This site on a PucR family transcriptional regulator from Thermomonosporaceae poses a problem of mixed chemistry. Its helices present alanines and larger nonpolar side chains beside a proline-rich loop, with arginines and glutamates scattered around them. A binder has to cover the greasy surface while accommodating both kinds of charge.

The target sequence, possibly a single domain of the protein: MQPELDQFLADRIDEITAEVTGEIAARVPVYAHLRATEILNVVRDALAVYAGACEASAVLPVFRALGAGEACAGQDVRHLESALRTGARVLVRRTASAAARLYPPTAEYITVMETAFIAEGELVGAAVDGHRRAMRPAVASRLSSLLSGN

The starting binder, an 85-residue miniprotein: MKKNYGGLLKDEKSKKFFKKMKKILKEKGLSDEEADGFIRLALIVFSSQYKDEEFESEEEQAEAFLDLVSEFYSLHRGEDYSLLN

Predicted structure:
């Protein structure tokens, strides 16, 4: 466990979340009005995973729910994925920068950072999967059929 | 084709490039393990930052990677200098 890194990032959570929000709004126009308060908890969970304080598996349900919520709100999965990868680039960069500032780059910390890189794919994948499951034609088709069944 | 440059540097050129970079880091006072660690840290971030990037050349790709290594070294030292000054 890397408590110094986790605490360093946690102390800067508002600043980091604002940076993520700004980058997403700049890169993904459909999210131009995204507010930091809407993603603070997701950013916190992701940073805990990247810092090695939490396993990716513990937060996959959160990312799956995020994806499902965006699907129910009518958001295109491609825009969601772009936003998530934009945010991940910020968070990975912030985590690596914090690690570089705090510690010599020992094998133990590099292994944690390599694990964080793998976790990025898992988190994004969970959100995309949650979105896809919420958009499955069987669910949408049944509602459409009920409304048009006369 | 650019697909040949979309990942990391190729075999023998990559080995020479990393060996040169490791030498520079060790000249600045890092141990062998620390120098390897900085290069690996930069590879992690490089993969995240440039996952879908198409580079015009191996030289452009190497420069982007070098910029990351320089940034992380500067953060570690509390300095704002390039490694290749």
């Amino acid at each position: 466990m890397q408590p110094e890194l986790d605490q360093f990032l946690a102390d800067r959570i508002d600043e980091i979340t604002a940076e993520v929000t700004g980058e997403i709004a700049a890169r993904v126009p459909v999210y131009a009005h995204l507010r930091a308060t809407e993603i603070l908890n997701v950013v916190r969970d992701a940073l805990a995973v990247y810092a090695g304080a939490c396993e990716a598996s513990a937060v996959l349900p959160v990312f799956r729910a995020l994806g499902a919520g965006e699907a129910c709100a009518g958001q295109d999965v491609r825009h969601l994925e772009s936003a998530l990868r934009t945010g991940a680039r910020v968070l990975v960069r912030r985590t690596a920068s914090a690690a570089a500032r705090l510690y010599p780059p020992t094998a133990e910390y590099i292994t944690v950072m390599e694990t964080a890189f793998i976790a990025e794919g898992e988190l994004v994948g969970a959100a995309v999967d949650g979105h896809r499951r919420a958009m499955r034609p069987a669910v949408a088709s049944r509602l459409s059929s009920l409304l048009s069944g006369n | 084709m650019k697909k040949n440059y979309g990942g990391l540097l190729k075999d023998e050129k990559s080995k020479k490039f990393f060996k040169k970079m490791k030498k520079i880091l060790k000249e600045k006072g890092l141990s062998d393990e620390e120098a390897d660690g900085f290069i690996r840290l930069a590879l992690i971030v490089f993969s995240s930052q440039y996952k879908d990037e198409e580079f015009e050349s191996e030289e452009e790709q190497a420069e982007a990677f070098l910029d990351l290594v320089s940034e992380f070294y500067s953060l570690h030292r509390g300095e704002d200098y390039s490694l290749l000054n």

All structures and outcomes here come from computation, and none has been measured. Each candidate carries mutations in the binder and is compared with the parent sequence, the best design up to that point.

## Candidate 1

Is predicted binding lower or higher after S48N/H76Y?

Result: Lower. In the parent sequence, S48 on the binder's second helix touches target V92 and F117 and hydrogen-bonds to E120. H76, on the third helix, hydrogen-bonds to the backbone of target A100 and rests against P104. Both replacements are larger, but the candidate cannot be placed reliably on the target, so neither can be singled out. The starting design remains the parent.

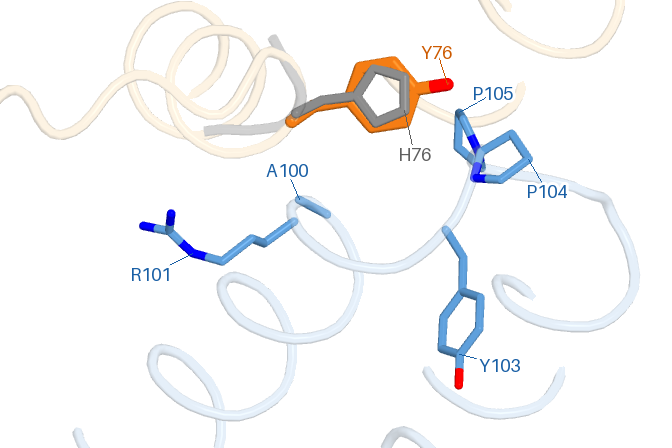
H76Y overlaid on the parent's pose near target A100, Y103, P104 and P105, with the old side chain gray, the new one orange and target residues blue. The close-ups each come from a single predicted structure, whose polar contacts are dashed; some don't hold up in repeat predictions, and the text doesn't count them.

## Candidate 2

How would E34L/I44M change the binder's engagement with the target?

Result: It is predicted to weaken engagement greatly. Both positions lie on the second helix, E34 against target P104 and P105, and I44 against M113, E114 and F117. The candidate has no dependable binding geometry. Leucine removes a charge, and flexible methionine may fill the space less snugly than branched isoleucine. The pair is dropped.

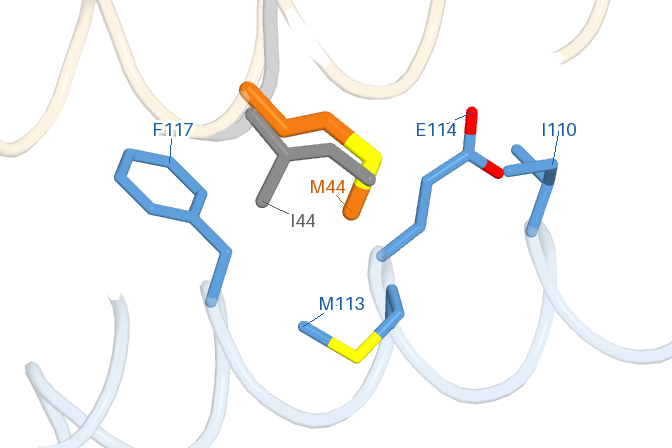
I44M overlaid on the parent's pose beside target M113, E114 and F117.

## Candidate 3

Does L41M/V45F hurt the binder's binding?

Result: Yes, predicted binding suffers badly. L41 sits mid-helix against target A96 and M113, while V45, one turn along, only grazes V92, R93 and A96. The mutant's placement is uncertain. Light contact need not mean spare room, and a phenyl ring may crowd the helices apart, though reshaping position 41 could also be responsible. The parent sequence stays.

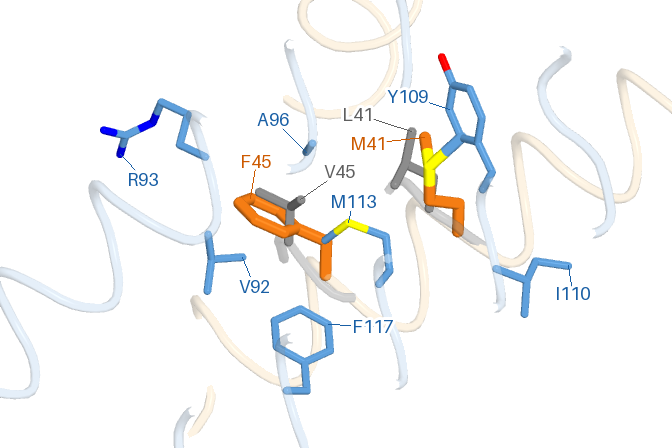
V45F and L41M with target V92, R93, A96, I110 and M113.

## Candidate 4

Is V45K/E71I a better binder, a worse binder, or equivalent?

Result: A far worse binder, by prediction. E71, on the third helix, forms a salt bridge with target R93, and V45 lies near the same arginine. No convincing complex emerges for the candidate. Removing an acid while adding a lysine plausibly turns attraction to R93 into repulsion. Neither mutation is kept.

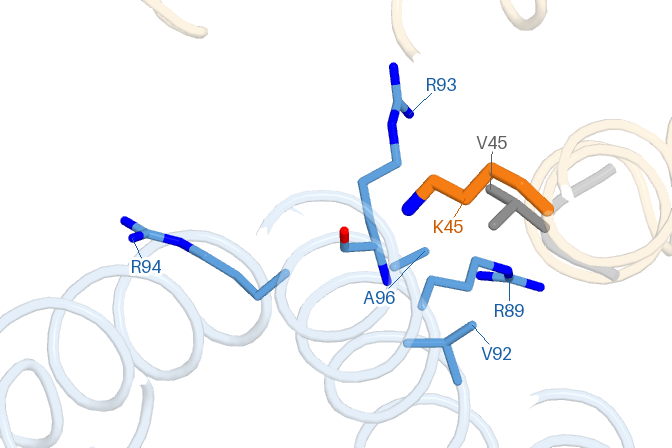
V45K overlaid on the parent's pose near target V92, R93 and A96.

## Candidate 5

Should G37R/D52A be avoided?

Result: Yes, expected binding drops steeply. G37, on the second helix, skims target P105 and I110, and D52, in the following loop, lies just within reach of R89. The modelled binder no longer settles into a clear position. Arginine may not fit where glycine lets the helix approach closely, and alanine removes a negative charge near a target arginine. The parent sequence is unchanged.

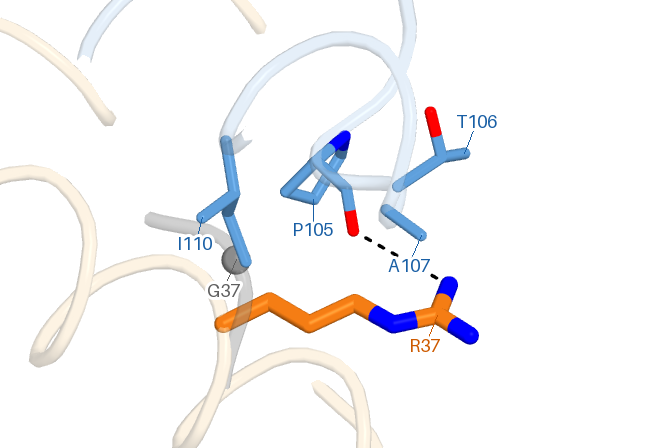
G37R beside target P105, T106, A107 and I110.

## Candidate 6

Is predicted binding lower or higher after F38L/H76Y?

Result: Higher. L38, on the second helix, keeps the contact that phenylalanine makes with target P105. Y76 gives up histidine's backbone hydrogen bond but lies along target Y103, P104 and P105, and aromatic rings generally pair well with prolines. Elsewhere, binder E33 gains contact with target T106, Q49 with R93, and L75 with A100.

H76Y also appears in candidate 1, so it does not guarantee a gain. Perhaps the smaller leucine makes room for tyrosine at the loop. This candidate becomes the parent sequence.

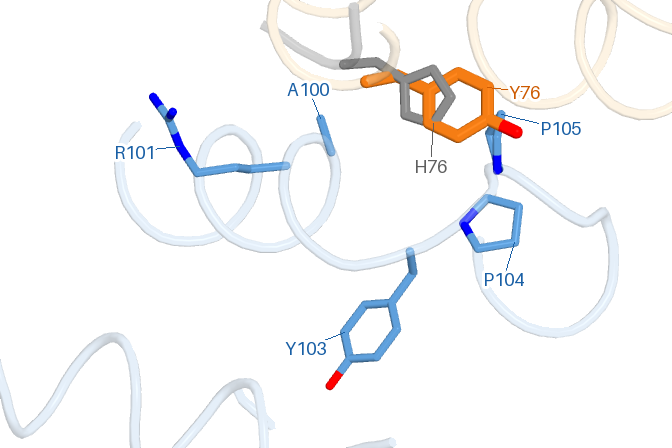
H76Y with target A100, Y103, P104 and P105.

## Candidate 7

How would S48D/L75I change engagement with the target?

Result: It sharply weakens modelled engagement. In the current parent, S48 touches target V92, and L75 on the third helix spans S97, A100 and R101. The candidate's docking is unreliable. Aspartate would bring a negative charge near target E120, while isoleucine branches closer to the backbone and may miss leucine's contacts. Both are discarded.

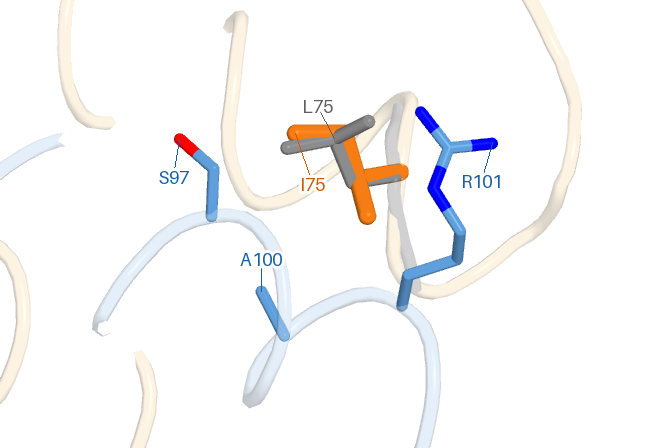
L75I overlaid on the parent's pose near target S97, A100 and R101.

## Candidate 8

Does F72G/L75A hurt binding?

Result: Yes, it hurts predicted binding severely. F72 and L75 together cover target A96, S97, A100 and R101. Afterward, G72 only brushes A100, A75 retains A100 alone, and binder Q49 loses its contact with target R93. The small residues on this stretch of the target probably need large side chains to reach them, and glycine may also loosen the third helix. The parent sequence stands.

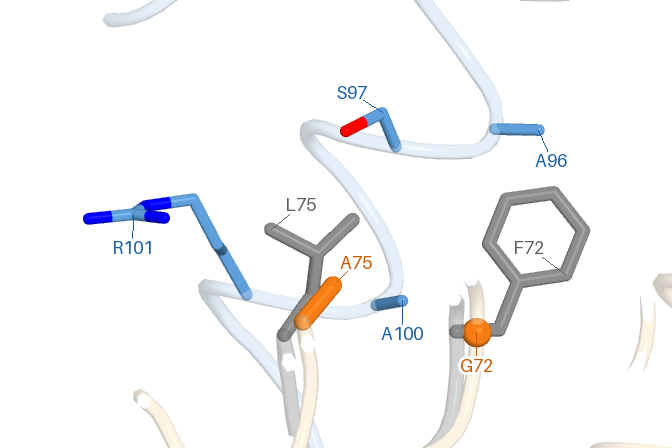
L75A and F72G opposite target A96, S97, A100 and R101.

## Candidate 9

Does L41S/F72G make a better, worse or equivalent binder?

Result: A much worse one, as computed. L41 now contacts target A96 and I110, and F72 reaches A96 from the neighboring helix. With both shortened, no trustworthy arrangement is found. The likely cost is a hollow in the nonpolar center of the interface, with a serine hydroxyl poorly suited to its surroundings. Neither mutation carries forward.

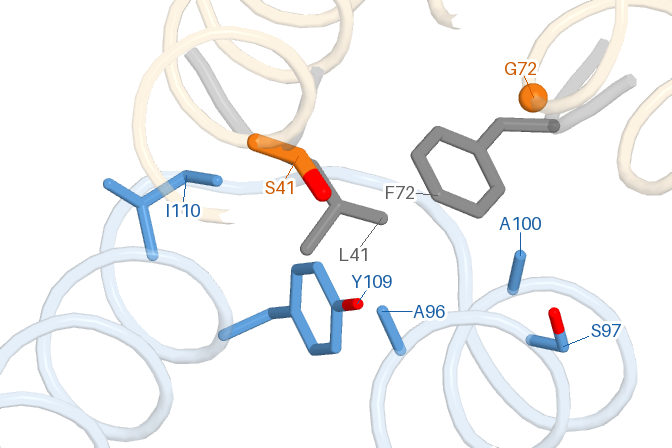
L41S and F72G with target A96, S97, A100 and I110.

## Candidate 10

Should Q49D/E71D be avoided?

Result: Yes, predicted binding falls a long way. Q49, on the second helix, hydrogen-bonds to the backbone of target R89 and leans against R93. E71 makes its salt bridge with R93 and a hydrogen bond to S97. The candidate's pose is unresolved. Acids might seem suited to these arginines, but aspartate is shorter than either original residue and cannot donate a hydrogen bond as glutamine does. The parent is retained.

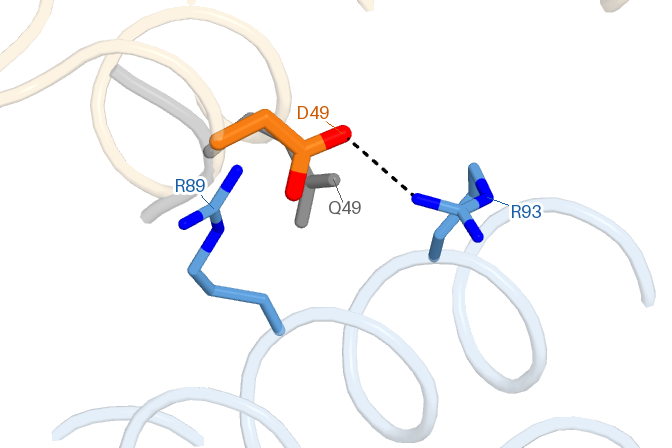
Q49D beside target R89 and R93.

## Candidate 11

Is binding expected to be lower or higher after L38F/L41P?

Result: Much lower. L38F restores the original ring beside target P105, and L41P replaces the leucine that meets A96 and I110. The complex is too uncertain to assign new contacts. Proline lacks the backbone hydrogen a helix needs, so distortion of the second helix is a likely cause, and the pair says little about position 38 alone. It is set aside.

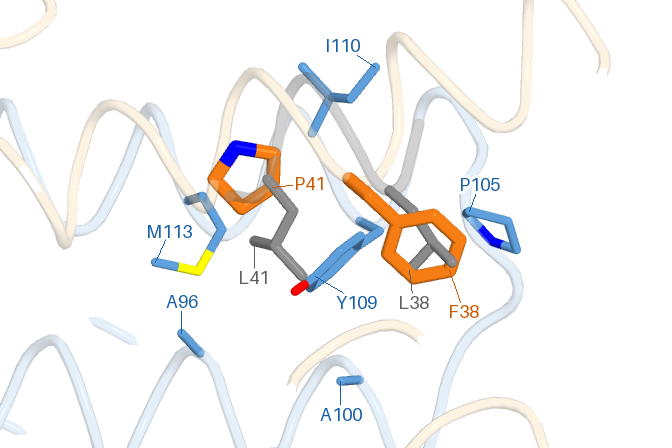
L41P and L38F near target A96, P105 and I110.

## Candidate 12

How would E33Y/R40Y change engagement with the target?

Result: Computed engagement weakens greatly. E33, early in the second helix, touches target T106 and hydrogen-bonds to the backbone of A107, whereas Y33 merely grazes P105. R40 lies against target I110, hydrogen-bonds to T111 and forms a salt bridge with E114, but Y40 keeps only the I110 contact.

Binder L41 shifts from target I110 to Y109, and I44 loses E114. A new salt bridge between binder D52 and target R89 does not make up the difference, suggesting that the lost polar contacts matter. The parent sequence stays.

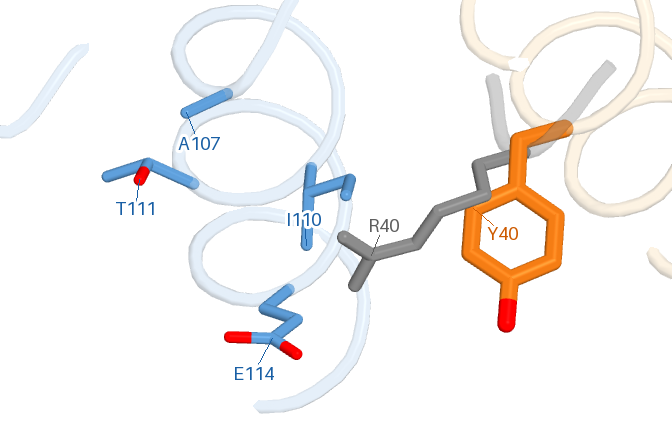
R40Y with target I110, T111 and E114.

## Candidate 13

Does R40M/Y76R hurt binding?

Result: Yes, the predicted loss is large, and the binder's position becomes doubtful. Methionine could mimic the nonpolar stem of R40 against target I110, but not its bonds to T111 and E114. Arginine at 76 replaces the ring along the target's proline loop with a positive charge near R101. Either could account for the loss, and neither is adopted.

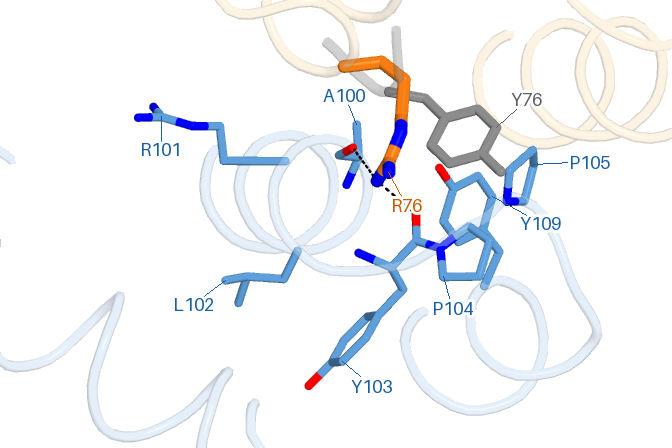
Y76R near target R101, Y103, P104 and P105.

## Candidate 14

Is Q49D/F72S a better binder, a worse binder, or equivalent?

Result: A far worse binder in the prediction, with no well-defined complex. Aspartate again replaces the glutamine that bonds to the backbone of target R89, and serine removes the ring covering A96, S97 and A100. This fits the earlier losses on shortening these positions, though the two effects cannot be separated. The parent is kept.

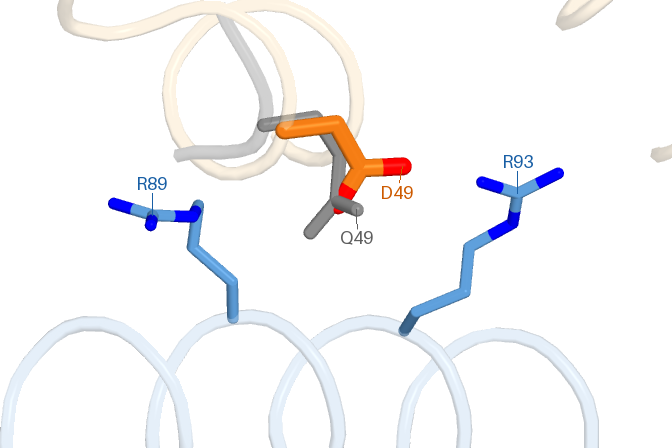
Q49D overlaid on the parent's pose beside target R89 and R93.

## Candidate 15

Should S48N/D67S be avoided?

Result: No, it boosts predicted binding. N48 keeps serine's contact with target V92 and adds a hydrogen bond to E120, which S48 makes in the starting design but not in this parent. Asparagine offers extra reach and a donor group that aspartate lacks. Position 67, on the third helix, has no consistent target contact before or after.

The new bond is a plausible contributor, but D67S may also matter, and S48N is part of the loss in candidate 1. This candidate becomes the parent sequence.

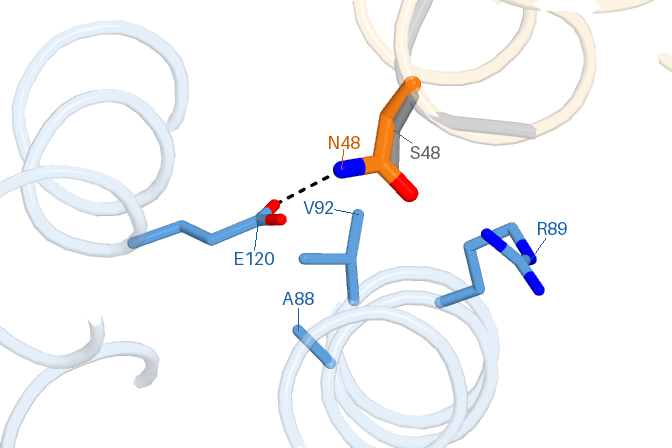
S48N with target V92 and E120.

## Candidate 16

Is predicted binding lower or higher after Y81F/L83F?

Result: Higher. Both positions lie in the binder's C-terminal loop, and neither makes lasting contact with the target before or after mutation. The contacts therefore do not explain the gain. Both mutations are kept.

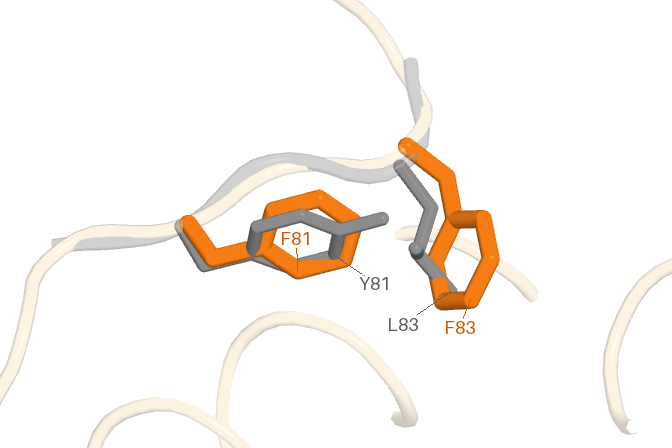
Y81F and L83F, with no target residue close enough to be drawn.

## What this target wants

The best design is candidate 16, which combines F38L/S48N/D67S/H76Y/Y81F/L83F. It is predicted to bind far better than the starting design, with a confidently modelled interface.

Its sequence: MKKNYGGLLKDEKSKKFFKKMKKILKEKGLSDEEADGLIRLALIVFSNQYKDEEFESEEEQAEAFLSLVSEFYSLYRGEDFSFLN

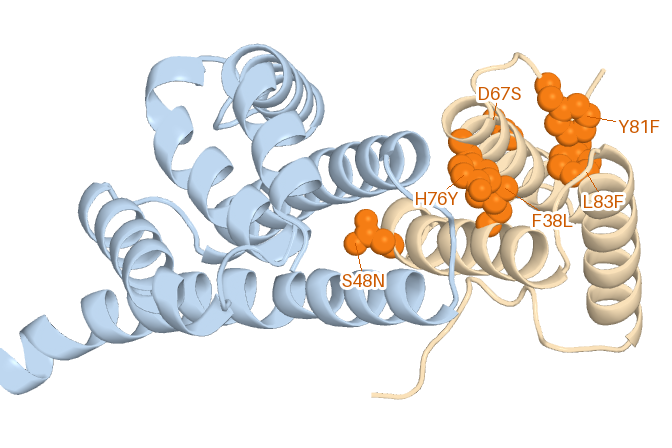
The final complex, with the target pale blue, the binder pale orange and side chains that differ from the start shown as orange spheres.

The predictions favor a nonpolar center built from the binder's second and third helices. L41 meets target I110, I44 meets F117, and the large F72 and L75 cover the stretch from A96 to R101. At the target's proline loop they favor leucine at 38 together with tyrosine at 76, with E34 alongside.

Around that center, they favor polar side chains with suitable reach and charge. Binder R40 pairs with target E114 and T111, and E71 with R93 and S97. E33 and Q49 bond to the target's backbone at A107 and R89, and the neutral amide of N48 meets E120.

They disfavor shrinking the central side chains, putting proline at 41, adding bulk at 37 or 45, placing aspartate at 48 or 49, and removing the charge at 40 or 71. Every mutation here is tested with a partner, so these preferences are inferences from pairs, and a substitution can fare differently in different company.